Student: The target is a bacterial polyketide cyclase: MTDRDDIIDVLVRYATGIDRRDWPLFRTVFTEDCVLDYGEIGSWDGVDAVTEFMEQTHAMAGHTLHRMSNHAITVAGDTATARTYIDALVLAQNNNSGVNAVGFYDDELVRTGHGWHISRRKFTPVRVVGV

The starting nanobody, numbered sequentially, is: QVQLQESGGGLVQAGGSLRLSCAVSGSSLSRYIMDWYRQAPGKQRELVASLFLYLPIGYADSVKGRFTITRDNAKNTVYLQMNSLKPEDTAVYYCHALSNSGGRRYPREEYWGQGTQVTVSS

Tutor: The structures and binding effects are model predictions, so experiments might show something different.

Student: What does N100E+S101N do in the nanobody's CDR3?

Tutor: This candidate is predicted to bind more weakly. N101 keeps serine's hydrogen bond to the target's S43 backbone, but E100 loses asparagine's bonds to target I41 and W44. Another negative charge may also suit this acidic surface poorly.

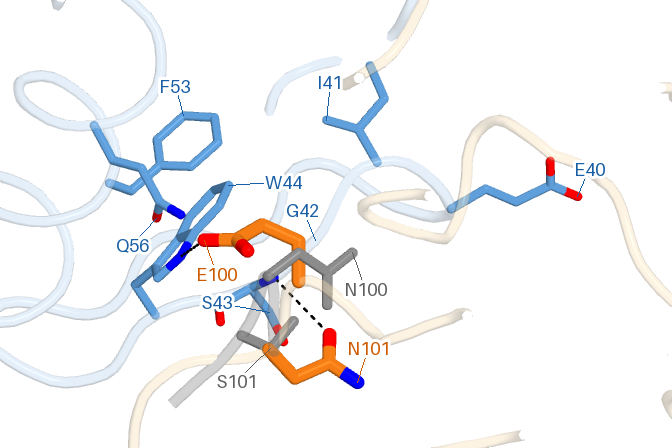
N100E+S101N near target I41, S43, W44 and F53, with old side chains gray, new ones orange and target residues blue. Dashes in these pictures mark polar contacts in a single prediction; only those that persist from model to model count as bonds in the text.

Student: And F52A+L53G in CDR2?

Tutor: Predicted affinity is lower. L53 has no stable contact to lose, but F52 rests against target I41 and F53, which alanine fails to reach. The nanobody repositions, plausibly for want of that hydrophobic support.

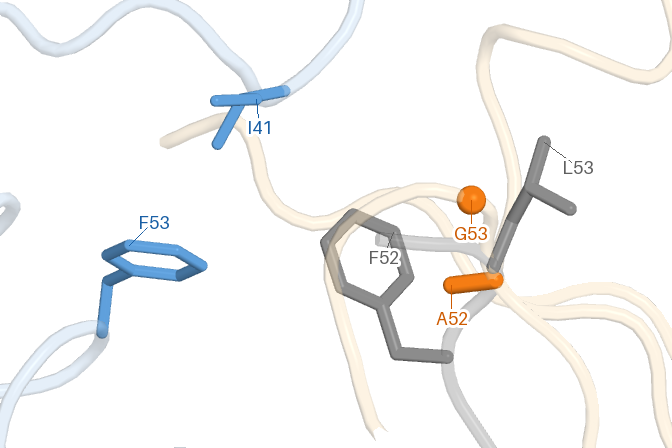
F52A+L53G beside target I41 and F53.

Student: What about L55R+G102R?

Tutor: The pair is computed to be favorable and becomes the template. In CDR3, R102 keeps glycine's backbone hydrogen bonds to target S43 and D45. Its long side chain adds packing against target W44, E52 and F53, a salt bridge to E52 and a hydrogen bond to Q56. In CDR2, position 55 trades target V90 for G130. R102 looks the likelier contributor, though neither substitution is tested alone.

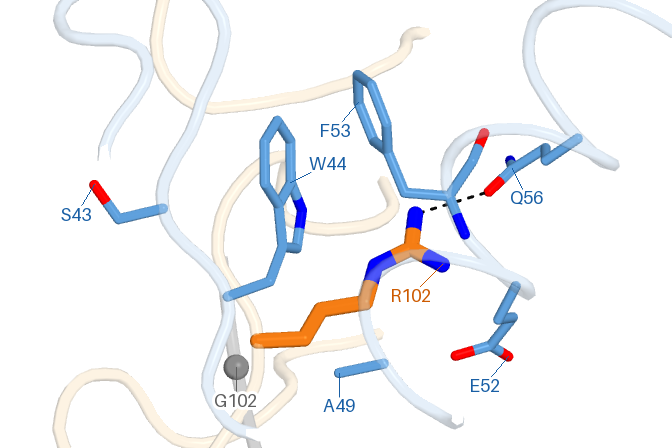
G102R among target S43, W44, E52, F53 and Q56.

Student: How does L53V+R105Q compare?

Tutor: It is predicted to bind more weakly than the template. In CDR3, R105 forms salt bridges with target D37 and D45 and hydrogen-bonds to the L36 backbone, while neutral glutamine holds nothing consistently. Shortening L53 also loses its contact with target I41, and the nanobody settles differently.

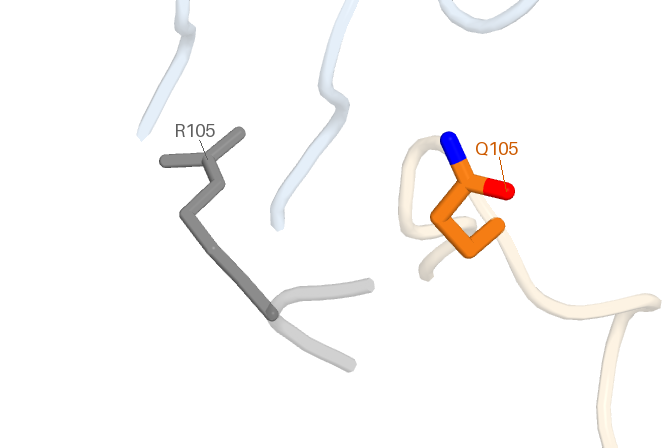
R105Q, with the old binder overlaid on the new pose and no target residue close enough to draw.

Student: What happens with Y59R+R108G?

Tutor: Predicted affinity is essentially unchanged, so the template stays. In CDR2, position 59 loses its backbone hydrogen bond to target Q93, and CDR3 loses R108's salt bridge to target E52. Those contacts may be dispensable, or offset by new ones, such as the nanobody's Y54 against target V129 and G130.

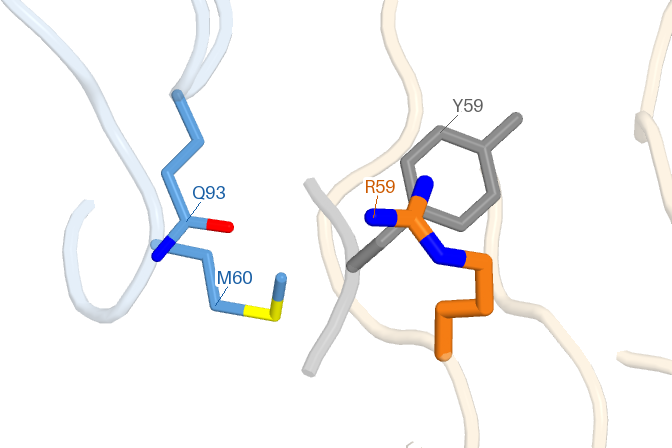
Y59R near target M60 and Q93.

Student: And F52I+Y59F?

Tutor: That combination is computed to be unfavorable. F59 preserves the backbone bond to target Q93. Of F52's target partners, I41, F53 and T57, isoleucine reaches only F53, suggesting that the broad ring covers this patch better.

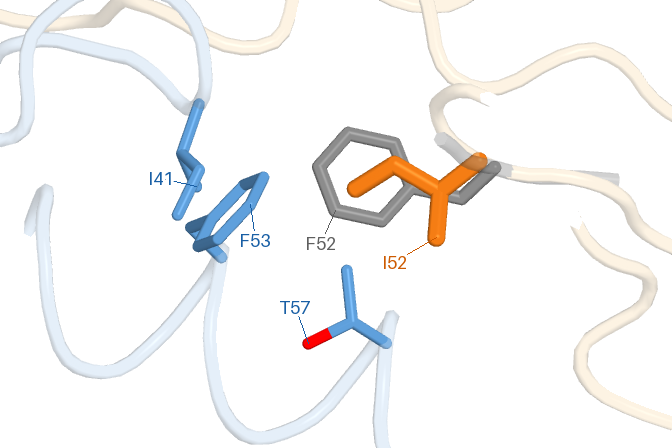
F52I beside target I41, F53 and T57.

Student: What does I57V+R105E do?

Tutor: Predicted affinity falls. E105 keeps a backbone bond to target D45, but the salt bridges to D37 and D45 vanish, and its negative charge now sits near D45, probably causing repulsion. In CDR2, the shorter V57 only grazes target M60, which isoleucine rests against.

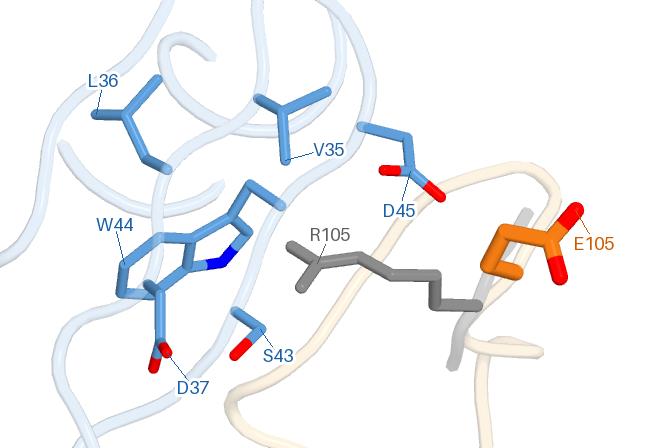
R105E near target L36, D37 and D45.

Student: How about Y59S+N100I?

Tutor: This candidate is predicted to bind more weakly. Both positions keep their backbone bonds, to target Q93 and W44 respectively, and I100 even adds contact with target F53. These local contacts don't explain the result, although the nanobody's R105 loses its links to target L36 and D37.

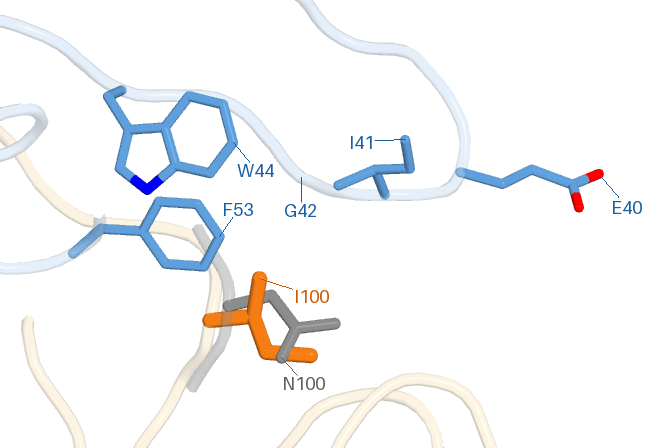
N100I near target I41, W44 and F53.

Student: And R55E+S101V?

Tutor: Predicted affinity is much lower. Valine still touches target S43 but lacks the hydroxyl that lets serine hydrogen-bond to its backbone. E55 keeps contact with target G130 and adds G98 and V99, yet replaces a positive charge with a negative one against an acidic protein. Either change could be costly.

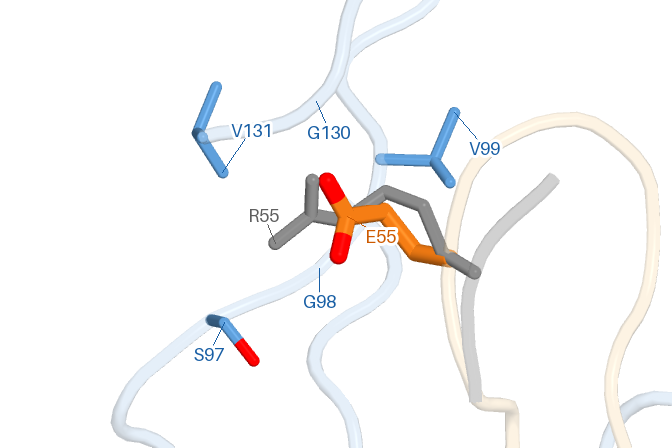
R55E beside target G98, V99 and G130.

Student: What comes of R102K+Y106F in CDR3?

Tutor: It is predicted to bind about as tightly, and the template is kept. The nanobody shifts, with K102 retaining the backbone bonds and the salt bridge to target E52, but exchanging arginine's other contacts for target A49. F106 extends tyrosine's contact with target S43 to W44 and D45. Positive charge may be what matters at 102, unless F106 is compensating.

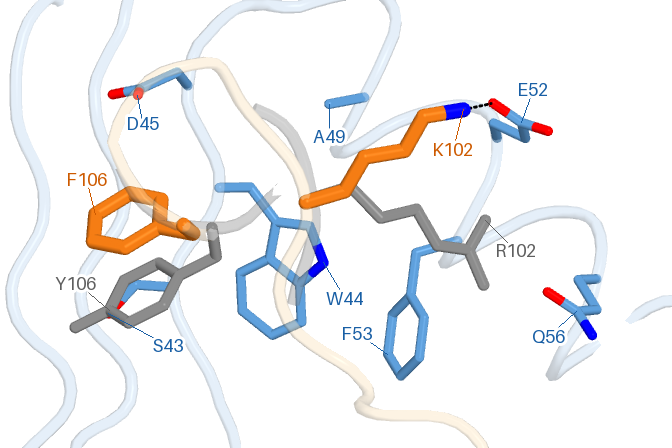
R102K+Y106F near target S43, W44, D45, A49 and E52.

Student: And Y54D+R55K in CDR2?

Tutor: This one is predicted to bind more tightly and becomes the template. Y54 only skims target E40, and D54 has no lasting partner. K55 stays positive but merely brushes target G130, where arginine sits more closely. The nanobody's R105 gains a hydrogen bond to the target's W44 backbone, but the substituted residues' own contacts don't explain the gain.

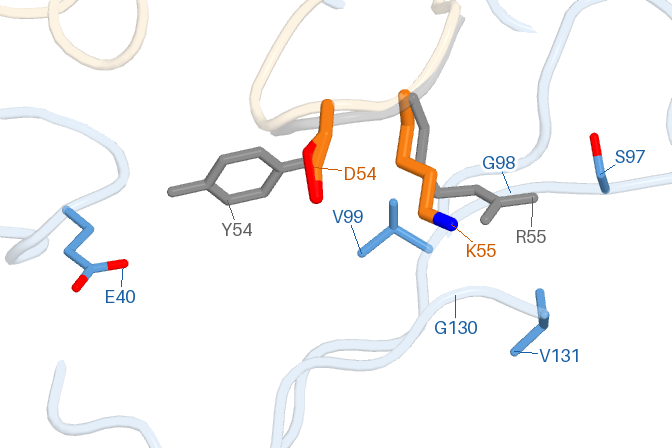
Y54D+R55K near target E40, V99 and G130.

Student: What about L53M+G103E?

Tutor: The pair is computed to be strongly unfavorable. M53 firms up leucine's faint contact with target I41, while E103 in CDR3, like glycine, hardly meets target D45. However, neighboring R102 loses packing against target E52 and F53 and its bond to Q56. Replacing a flexible glycine with an acid may disturb the loop.

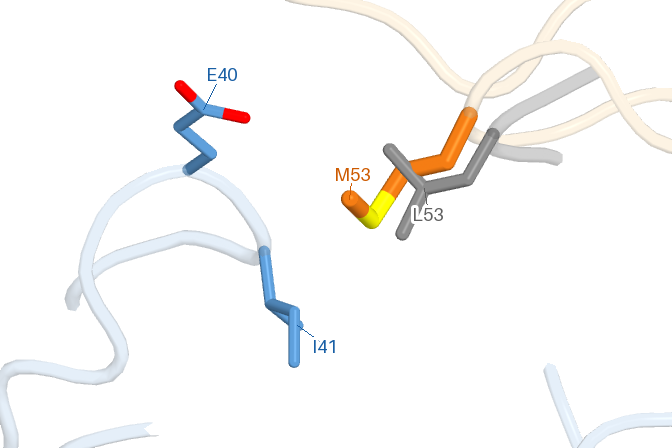
L53M beside target E40 and I41.

Student: How does I57S+S101Q fare?

Tutor: It is predicted to bind far more weakly. Q101 loses serine's hydrogen bond to target S43, while position 57 is only loosely engaged before and after. The nanobody moves, and its F52 leaves target F53. Glutamine may be too long to replace serine here.

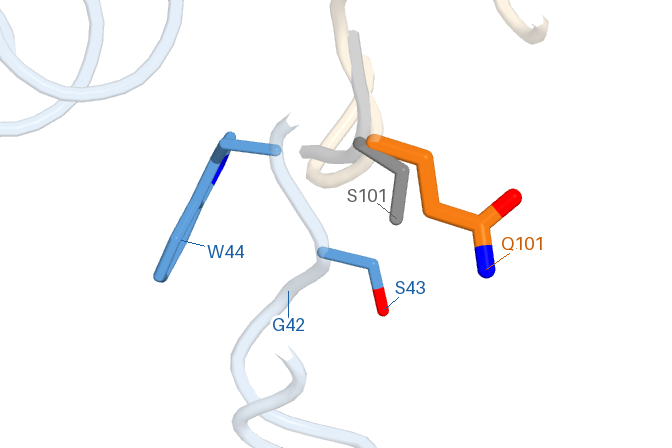
S101Q near target G42, S43 and W44.

Student: And I57R+S101K?

Tutor: Predicted affinity drops sharply. R57 improves on isoleucine's light contacts, hydrogen-bonding to the backbone of target Q56 and T57. K101 touches target S43 without serine's hydrogen bond, and the nanobody's R105 loses its bond to target L36. Extra positive charge is apparently not enough.

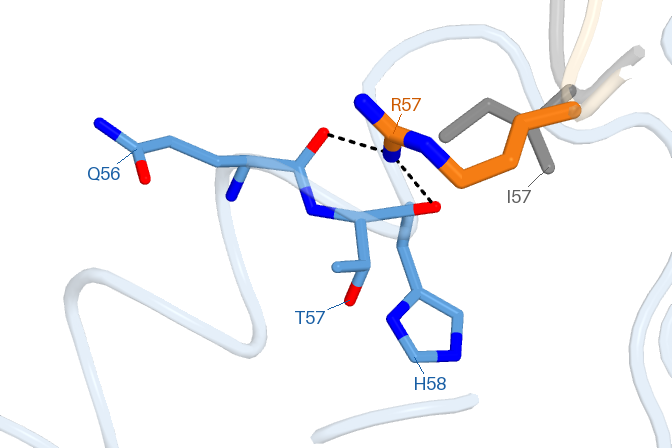
I57R beside target Q56 and T57.

Student: What does D54Y+G58K do in CDR2?

Tutor: It is computed to be highly unfavorable, so the template stays. Y54 lies against target I41 and V128, and K58 against target M60, where their predecessors make little or no contact. Meanwhile, the nanobody's I33 in CDR1 loses target F53 and Q56, so the added bulk may displace better contacts.

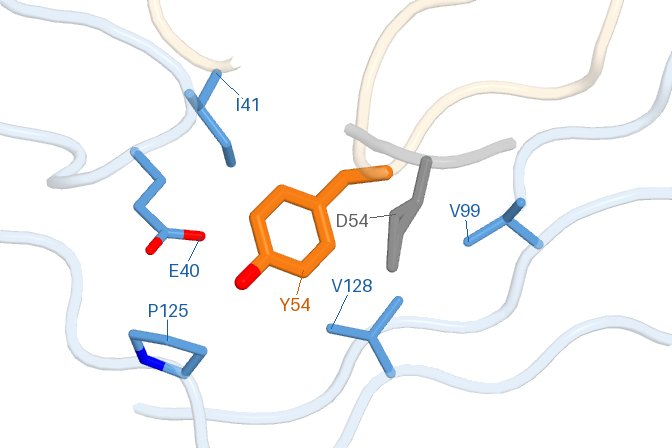
D54Y near target E40, I41 and V128, with the old binder overlaid on the new pose.

Student: Which design comes out best overall?

Tutor: The one carrying Y54D+L55K+G102R, which is predicted to bind more tightly than the starting nanobody: QVQLQESGGGLVQAGGSLRLSCAVSGSSLSRYIMDWYRQAPGKQRELVASLFLDKPIGYADSVKGRFTITRDNAKNTVYLQMNSLKPEDTAVYYCHALSNSRGRRYPREEYWGQGTQVTVSS

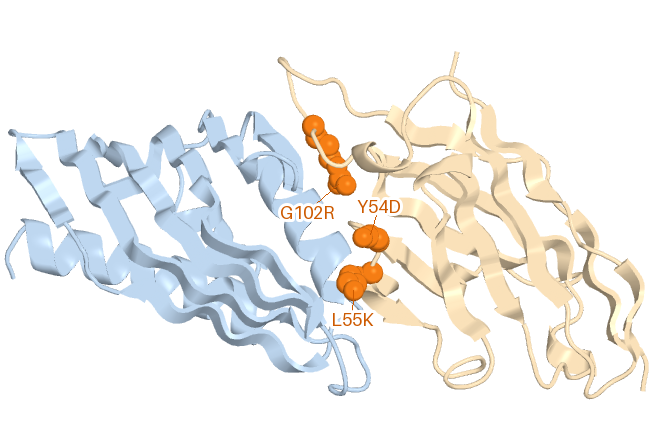
The final complex, with the target pale blue, the binder pale orange and side chains that differ from the start as orange spheres.

Student: So what does this target want from a binder?

Tutor: The predictions favor a CDR3 whose backbone hydrogen-bonds along the target strand from S43 to D45, with positive side chains reaching nearby acids: arginine or perhaps lysine at 102 for target E52, and arginine at 105 for target D37 and D45. They also favor N100, a small hydrogen-bonding serine at 101 and glycine at 103. Beside that loop, the nanobody's aromatic F52 and aliphatic I33 cover the hydrophobic patch around target F53, and the better designs have a positive residue at 55.

Predicted affinity suffers in candidates that shrink F52, remove R105's charge, replace S101, or put glutamate at 55, 100 or 103. Since substitutions come in pairs, each preference is an inference, and added contacts alone are no guarantee of tighter predicted binding.